A tryptophan on a helix of essential recombination function protein was the landmark of the site addressed here, flanked by other helices and by a strand bearing an arginine. An 87-residue helical minibinder was altered against this site in rounds, each judged against the best design up to that point, the baseline. All structures and effects on binding were computed rather than measured, and may be mistaken.

Target sequence: MAFDLSNYETVADRIQKFWKTWPQGRIITEIKLINETEVVVQASIYTDREDMRPASVDWAHETRGSSHINRASFLENCASSAIGRGLATLGLSTSKNRPSREEMIKATRESRNYIEEASEAAANKDLETLRTIYNTALKSQVDNDVLEAIKGLADSIKAN

Starting binder: MKKIDQPFTEEDYKKLFKKILGFIVEKRIVLVKENFEKLQKIFNKMKEVVKKGQTKAVLEEAILKAAKKFDPELQEFLKKYFEELRQ

Co-folded model of the target and the binder:
């Protein structure tokens, strides 16, 4: 059966469209796990390469199953999937970006950044950083859902 | 007939495209606009070879220089790919 090149062109095309929107961005991939049976690849996508925090992070997980697939084959599949998922997370931004909507998308990204920062601080059990993030988010007048999410992360650390 | 003298098919394109992405992950190459443009040229040349029904030998000539401009280690990776096709 004929192979549909548009599927592989879609990942490469998404990457090209990414740089049309954010010419100063970067894409980093990392192997998080690799052994005889599975691989995990993380894709971190920065809309500005000078940002210390990515705008999107996503992961792909491939398992070998019972087939005779060599390790390079499922790493290759996993790499393609991780990049595609990271770009798809930005997909609402890329397909609907307009000058008048960019302020709404910017506000949404700011909310995601607070939650991502809070999640990282929570993983490190850093209550002081969580308090700082909460206060900064409060001063920025983010949605109440964001404030409640940060508070919930802090509460989970205190309970442990 | 040696595999290198056989046509580079859509299936071959899929496999090589994925191998190049695997190389990028393994070598921890950070993708930025400038180096991806070089990589896209490699992919475009691969697509042209498929569309024209050309051989893997023609593909080798079409992409090795572009691969070096992207990353000399990618060129070496691709040289090994093509050498296996000559056996």
């Amino acid at each position: 059966m004929a192979f549909d090149l548009s599927n592989y062109e879609t990942v490469a095309d998404r990457i090209q469209k990414f740089w049309k929107t954010w010419p100063q961005g970067r894409i980093i991939t990392e192997i998080k796990l690799i052994n005889e049976t599975e691989v995990v690849v993380q894709a971190s996508i920065y809309t500005d390469r000078e940002d210390m925090r990515p705008a999107s992070v996503d992961w792909a997980h491939e398992t070998r199953g019972s087939s005779h697939i060599n390790r390079a084959s499922f790493l290759e599949n996993c790499a393609s999937s991780a990049i595609g998922r990271g770009l798809a997370t930005l997909g609402l931004s890329t397909s609907k970006n307009r000058p008048s909507r960019e302020e709404m998308i910017k506000a949404t990204r700011e909310s995601r950044n607070y939650i991502e920062e809070a999640s990282e601080a929570a993983a490190n059990k850093d209550l002081e950083t969580l308090r700082t993030i909460y206060n900064t988010a409060l001063k920025s007048q983010v949605d109440n859902d964001v404030l409640e999410a940060i508070k919930g992360l802090a509460d989970s650390i205190k309970a442990n | 007939m040696k595999k290198i003298d056989q046509p580079f098919t859509e299936e071959d394109y899929k496999k090589l495209f994925k191998k190049i992405l695997g190389f990028i992950v393994e070598k921890r190459i950070v993708l930025v606009k400038e180096n991806f443009e070089k990589l896209q040229k490699i992919f475009n040349k691969m697509k042209e070879v498929v569309k024209k029904g050309q051989t893997k030998a023609v593909l080798e000539e079409a992409i090795l220089k572009a691969a070096k401009k992207f990353d000399p280690e990618l060129q070496e990776f691709l040289k090994k790919y093509f050498e296996e096709l000559r056996q």

The binder's first helix ran along the target from F3 and Y8 to E76 and A79. In the following loop, binder L31 made a backbone hydrogen bond with target I27, and the second helix set binder F36 against the tryptophan, target W19.

## Round 1: V25A+F36R

Binder V25, in the first helix, nestled among target T29, I31, V41, L75 and A79, while binder F36 lay against target A12, I15, Q16 and W19. Carrying V25A+F36R, the design was predicted to bind more weakly than the baseline. It could not be placed reliably on the target. A charged arginine plausibly suited the greasy surface around W19 poorly, but the two effects were not separated.

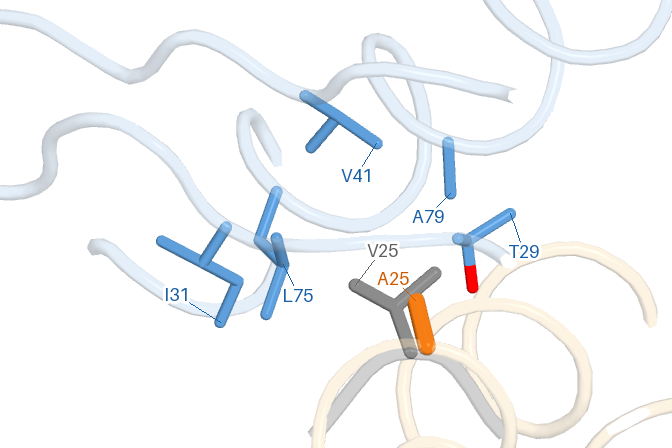
V25A laid onto the earlier pose, with the old side chain gray, the new one orange, and target T29, I31, V41, L75 and A79 blue. Here and below, any dashes link polar atoms that lie close in one sampled model; a bond that most other predictions lack is treated as absent in the text.

## Round 2: E34H

Binder E34, at the start of the second helix, formed a salt bridge with target R49. The takeaway for E34H was that predicted binding deteriorated. No dependable pose emerged. Histidine lacks glutamate's negative charge, so it probably made a poorer partner for arginine.

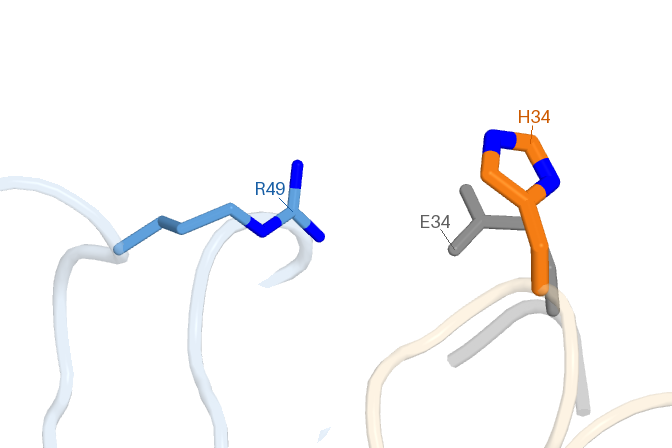
Binder E34H with target R49.

## Round 3: K33Y

In the binder's loop, K33 rested against target W19 and P23. K33Y was expected to leave affinity for the target roughly intact, and the baseline was retained. The variant's placement was uncertain, so whether the tyrosine ring took over the lysine's contacts remained unknown.

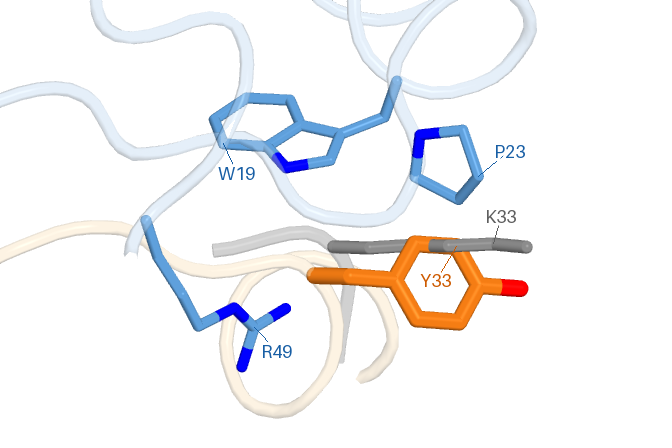
Binder K33Y with target W19, P23 and R49.

## Round 4: V30A+E34D

Both substitutions shortened a side chain. Binder V30, in the loop, touched target R26 and I28, and binder E34 paired with target R49. With V30A+E34D, the design was modelled as a weaker binder than the baseline, and its position was unresolved. Alanine may have covered too little of the strand, or aspartate may have fallen short of R49 despite keeping the charge.

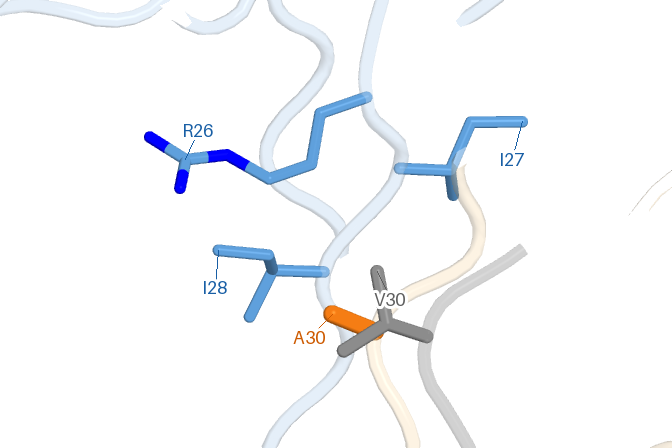
Binder V30A with target R26, I27 and I28.

## Round 5: V30E+V32T

Two valines of the binder's loop became polar: V30, beside target R26 and I28, and V32, which leaned on target R26 and R49. For V30E+V32T, the computed verdict was that binding worsened. There was no trustworthy structure to show why. Either substitution could have disturbed nonpolar contact along the arginine stems.

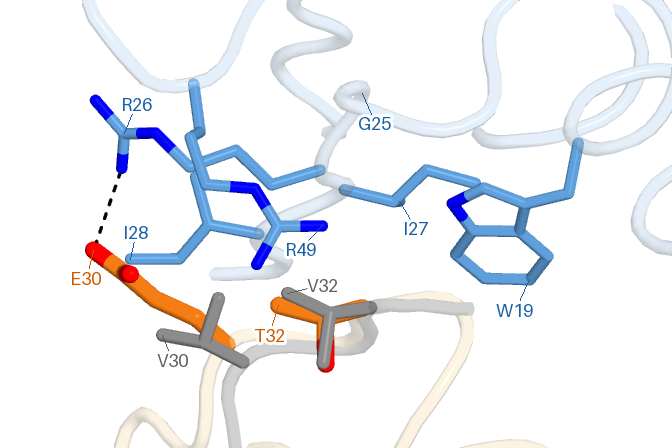
Binder V30E+V32T with target W19, G25, R26, I27, I28 and R49.

## Round 6: V25I+K47R

Binder V25 occupied the patch around target I31 and A79. Binder K47, in the second helix, touched target L5 and made a salt bridge with target E9. V25I+K47R was expected to lower affinity for the target, so the starting design remained the baseline. No clear binding arrangement was found. Both changes preserved chemical character but added bulk, which either site might have struggled to accommodate.

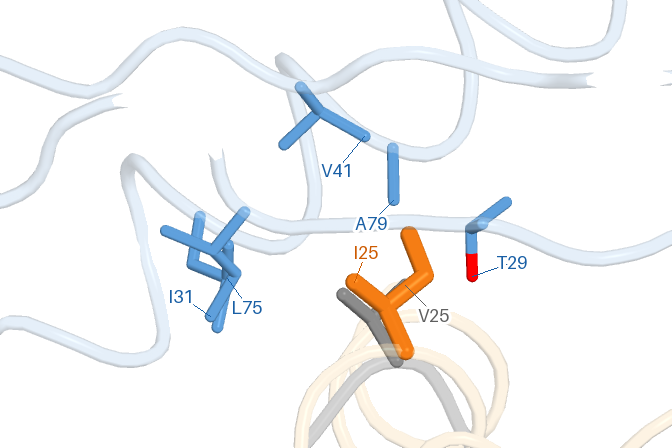
Binder V25I with target T29, I31, V41, L75 and A79.

## Round 7: V30E

Here binder V30, lying against target R26 and I28, was changed alone. Carrying V30E, the design was predicted to bind more strongly, and it became the baseline.

Binder E30 formed a salt bridge with target R26 and kept contact with I28, although binder K47 lost touch with target L5. Glutamate probably suited this spot because its methylene groups could cover the isoleucine while its carboxylate met the arginine. This pointed to V32T as the liability in round 5, at least alongside E30.

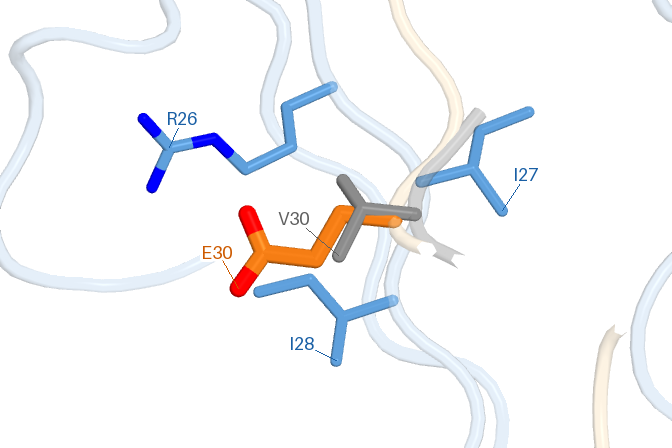
Binder V30E with target R26, I27 and I28.

## Round 8: F17V+V25A

Two nonpolar residues of the binder's first helix were trimmed. In the current baseline, F17 contacted target V11 and A12, and V25 contacted target T29, I31, V41 and A79. The takeaway for F17V+V25A was that predicted binding improved greatly, and both substitutions were carried forward.

Binder V17 still met target A12, while binder A25 only grazed its patch. Elsewhere on the helix, binder K14 traded target Y8 for T10, binder K18 shifted its packing from target N77 to S80, binder L21 gained target I15, and binder E10 left target L5. Smaller side chains may have let the helix settle more favorably, though neither could be credited alone. V25A had also appeared in round 1, which cast suspicion on its partner there, F36R.

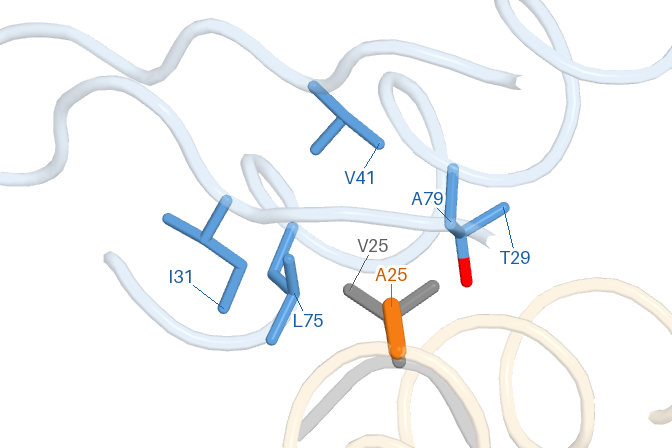
Binder V25A with target T29, I31, V41, L75 and A79.

## Round 9: I24F+A25S

Binder I24, in the first helix, just brushed target T29, and its neighbor A25 lightly touched target T29, I31, L75 and A79. I24F+A25S was expected to lower affinity sharply. The binder adopted a different pose, with its F24 skimming target W59 and its S25 against target D58. A bulky ring, a hydroxyl facing a largely nonpolar patch, or both may have disfavored the earlier arrangement.

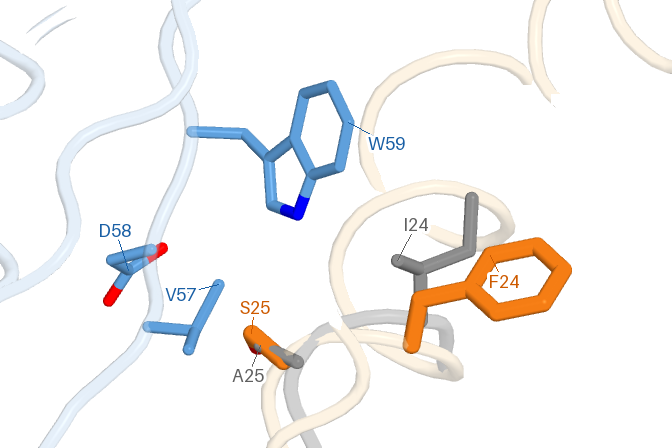
Binder I24F+A25S with target V57, D58 and W59, the old binder laid onto the new pose.

## Round 10: K19R+V32S

Binder K19, in the first helix, made a salt bridge with target E76, and binder V32 sat against target R26 and R49. With K19R+V32S, the design was modelled as a far weaker binder than the baseline and could not be positioned with confidence. Arginine kept the positive charge, so serine seemed the likelier cause, echoing the polar threonine of round 5. Position 32, however, had not been changed alone.

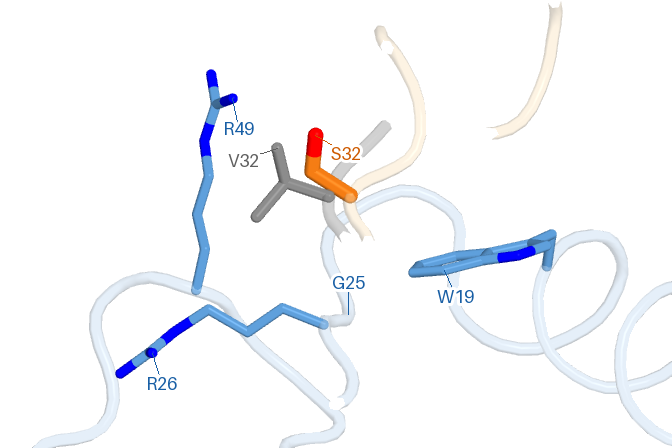
Binder V32S with target W19, G25, R26 and R49.

## Round 11: I24V

This substitution removed one carbon from binder I24, which had only glancing contact with target T29. For I24V, the computed verdict was that binding deteriorated severely.

Valine brushed T29 much as before, but binder K14, V17 and K18 lost their packing against target T10, A12 and S80, respectively. Meanwhile the binder's loop gained contact with target W19, P23 and R26. The local contact did not explain so large a loss; isoleucine may have helped hold the first helix in position.

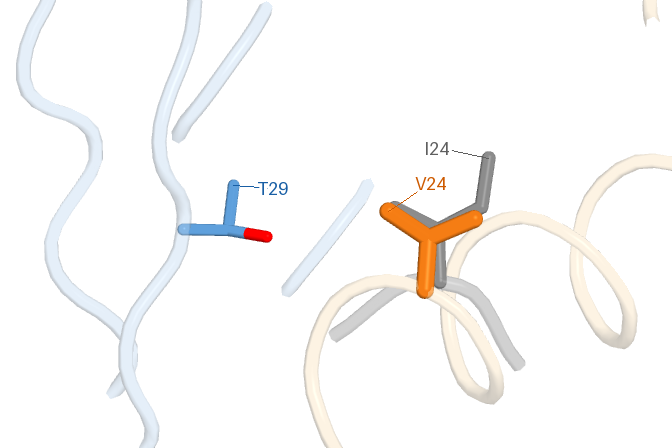
Binder I24V with target T29.

## Round 12: I24V+F36P

The same shortening of binder I24, near target T29, was combined with replacing binder F36, which lay on target I15 and W19. I24V+F36P was expected to reduce affinity greatly, and it yielded no reliable pose. Proline removes the aromatic ring and can distort a helix, but I24V alone had already been very costly, so proline's share was unknown.

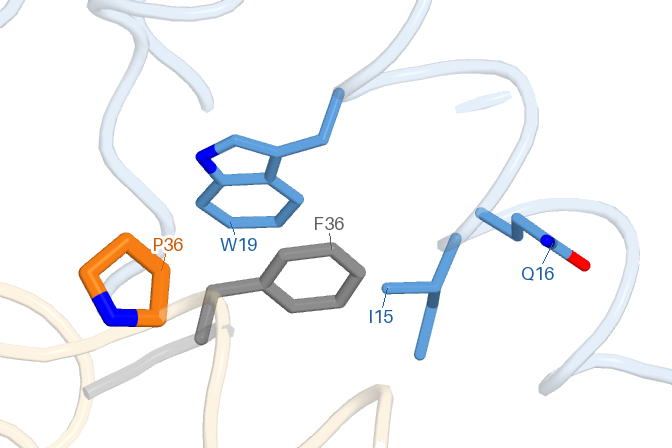
Binder F36P laid onto the earlier pose, with target I15, Q16 and W19.

## Round 13: K33G+K38L

Binder K33 now made only faint contact with target W19, P23, Q24, G25 and R49. Binder K38, in the second helix, had no consistent partner on the target. Carrying K33G+K38L, the design was predicted to bind more strongly, and it became the baseline.

Binder G33 grazed target W19 and R49, and binder L38 made no lasting contact. The gains lay along the second helix, where binder Q40 met target W19 and binder N44 hydrogen-bonded to target Q16. Binder K18 lost target S80, and the salt bridge from binder E34 to target R49 disappeared, suggesting that it was dispensable here. Glycine's flexibility or leucine's preference for helices may have helped the second helix seat itself.

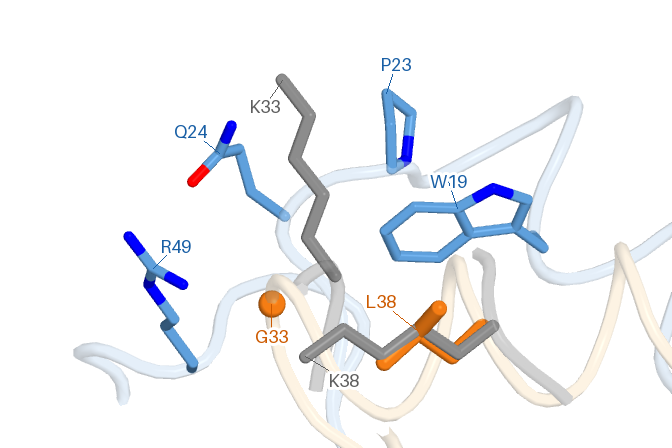
Binder K33G+K38L with target W19, P23, Q24 and R49.

## Round 14: Q75E

Binder Q75, in the fourth helix, had no persistent contact with the target. The takeaway for Q75E was that predicted binding held about steady, and the substitution was not kept. Glutamate likewise found no partner, so the added charge was probably too remote to matter.

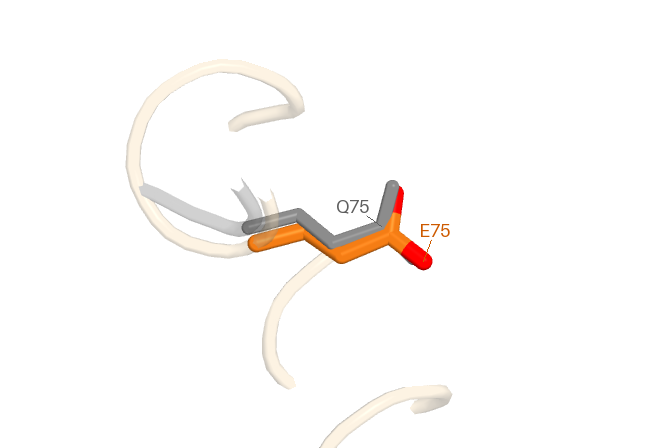
Binder Q75E, with no target residue near enough to be drawn.

## Round 15: V17N

Binder V17, in the first helix, rested on target A12. V17N was expected to lower affinity substantially. Asparagine only skimmed target T10 and A12, while binder K14 lost target T10 and binder L21 lost target I83. A polar amide was probably a poor match for alanine's methyl group, loosening the helix on either side.

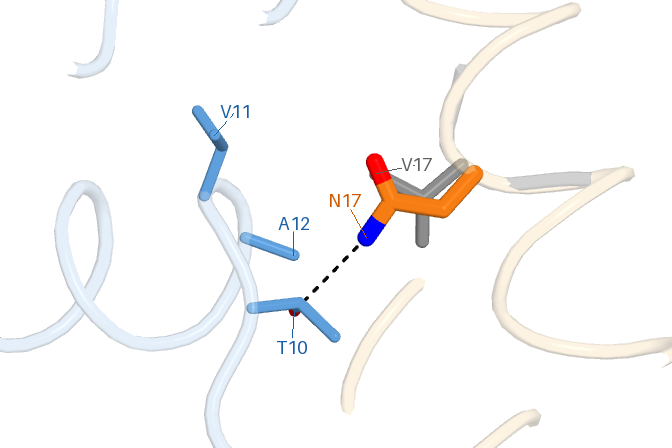
Binder V17N with target T10, V11 and A12.

## The resulting design

The best design came from round 13 and carried F17V+V25A+V30E+K33G+K38L. It was predicted to bind far better than the starting design, with a confidently modelled interface.

Final binder: MKKIDQPFTEEDYKKLVKKILGFIAEKRIELVGENFELLQKIFNKMKEVVKKGQTKAVLEEAILKAAKKFDPELQEFLKKYFEELRQ

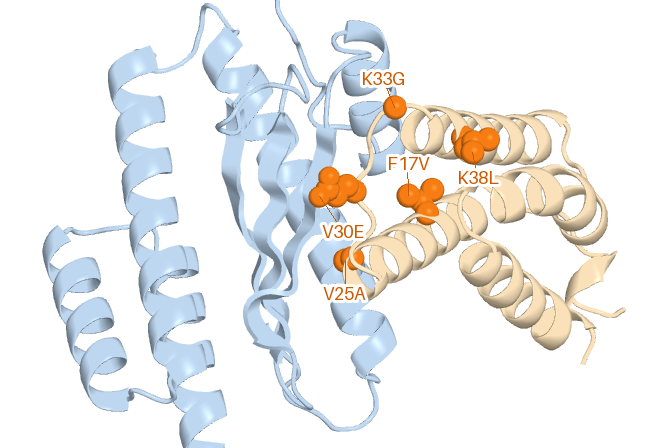
The whole final complex, with the target pale blue, the binder pale orange, and side chains that differ from the start as orange spheres.

Along the binder's first helix, the predictions favored compact nonpolar residues at 17 and 25, introduced together, and isoleucine at 24. Binder L21 covered target V11, I15, S80 and I83, while binder K18 and K19 engaged target N77 and E76. In the loop, they favored glutamate at 30 facing target R26 and, less certainly, valine at 32, with the backbone of binder L31 bonded to target I27. On the second helix, the aromatic F36 lay against target I15, F18, W19 and I27, supported by polar binder residues Q40, N44 and K47 around target Q16 and D13.

The clearest things to avoid in the binder were asparagine at 17 and shortening I24. Paired substitutions also argued, more tentatively, against small polar residues at 32, a larger or polar residue at 25, and replacing the ring at 36.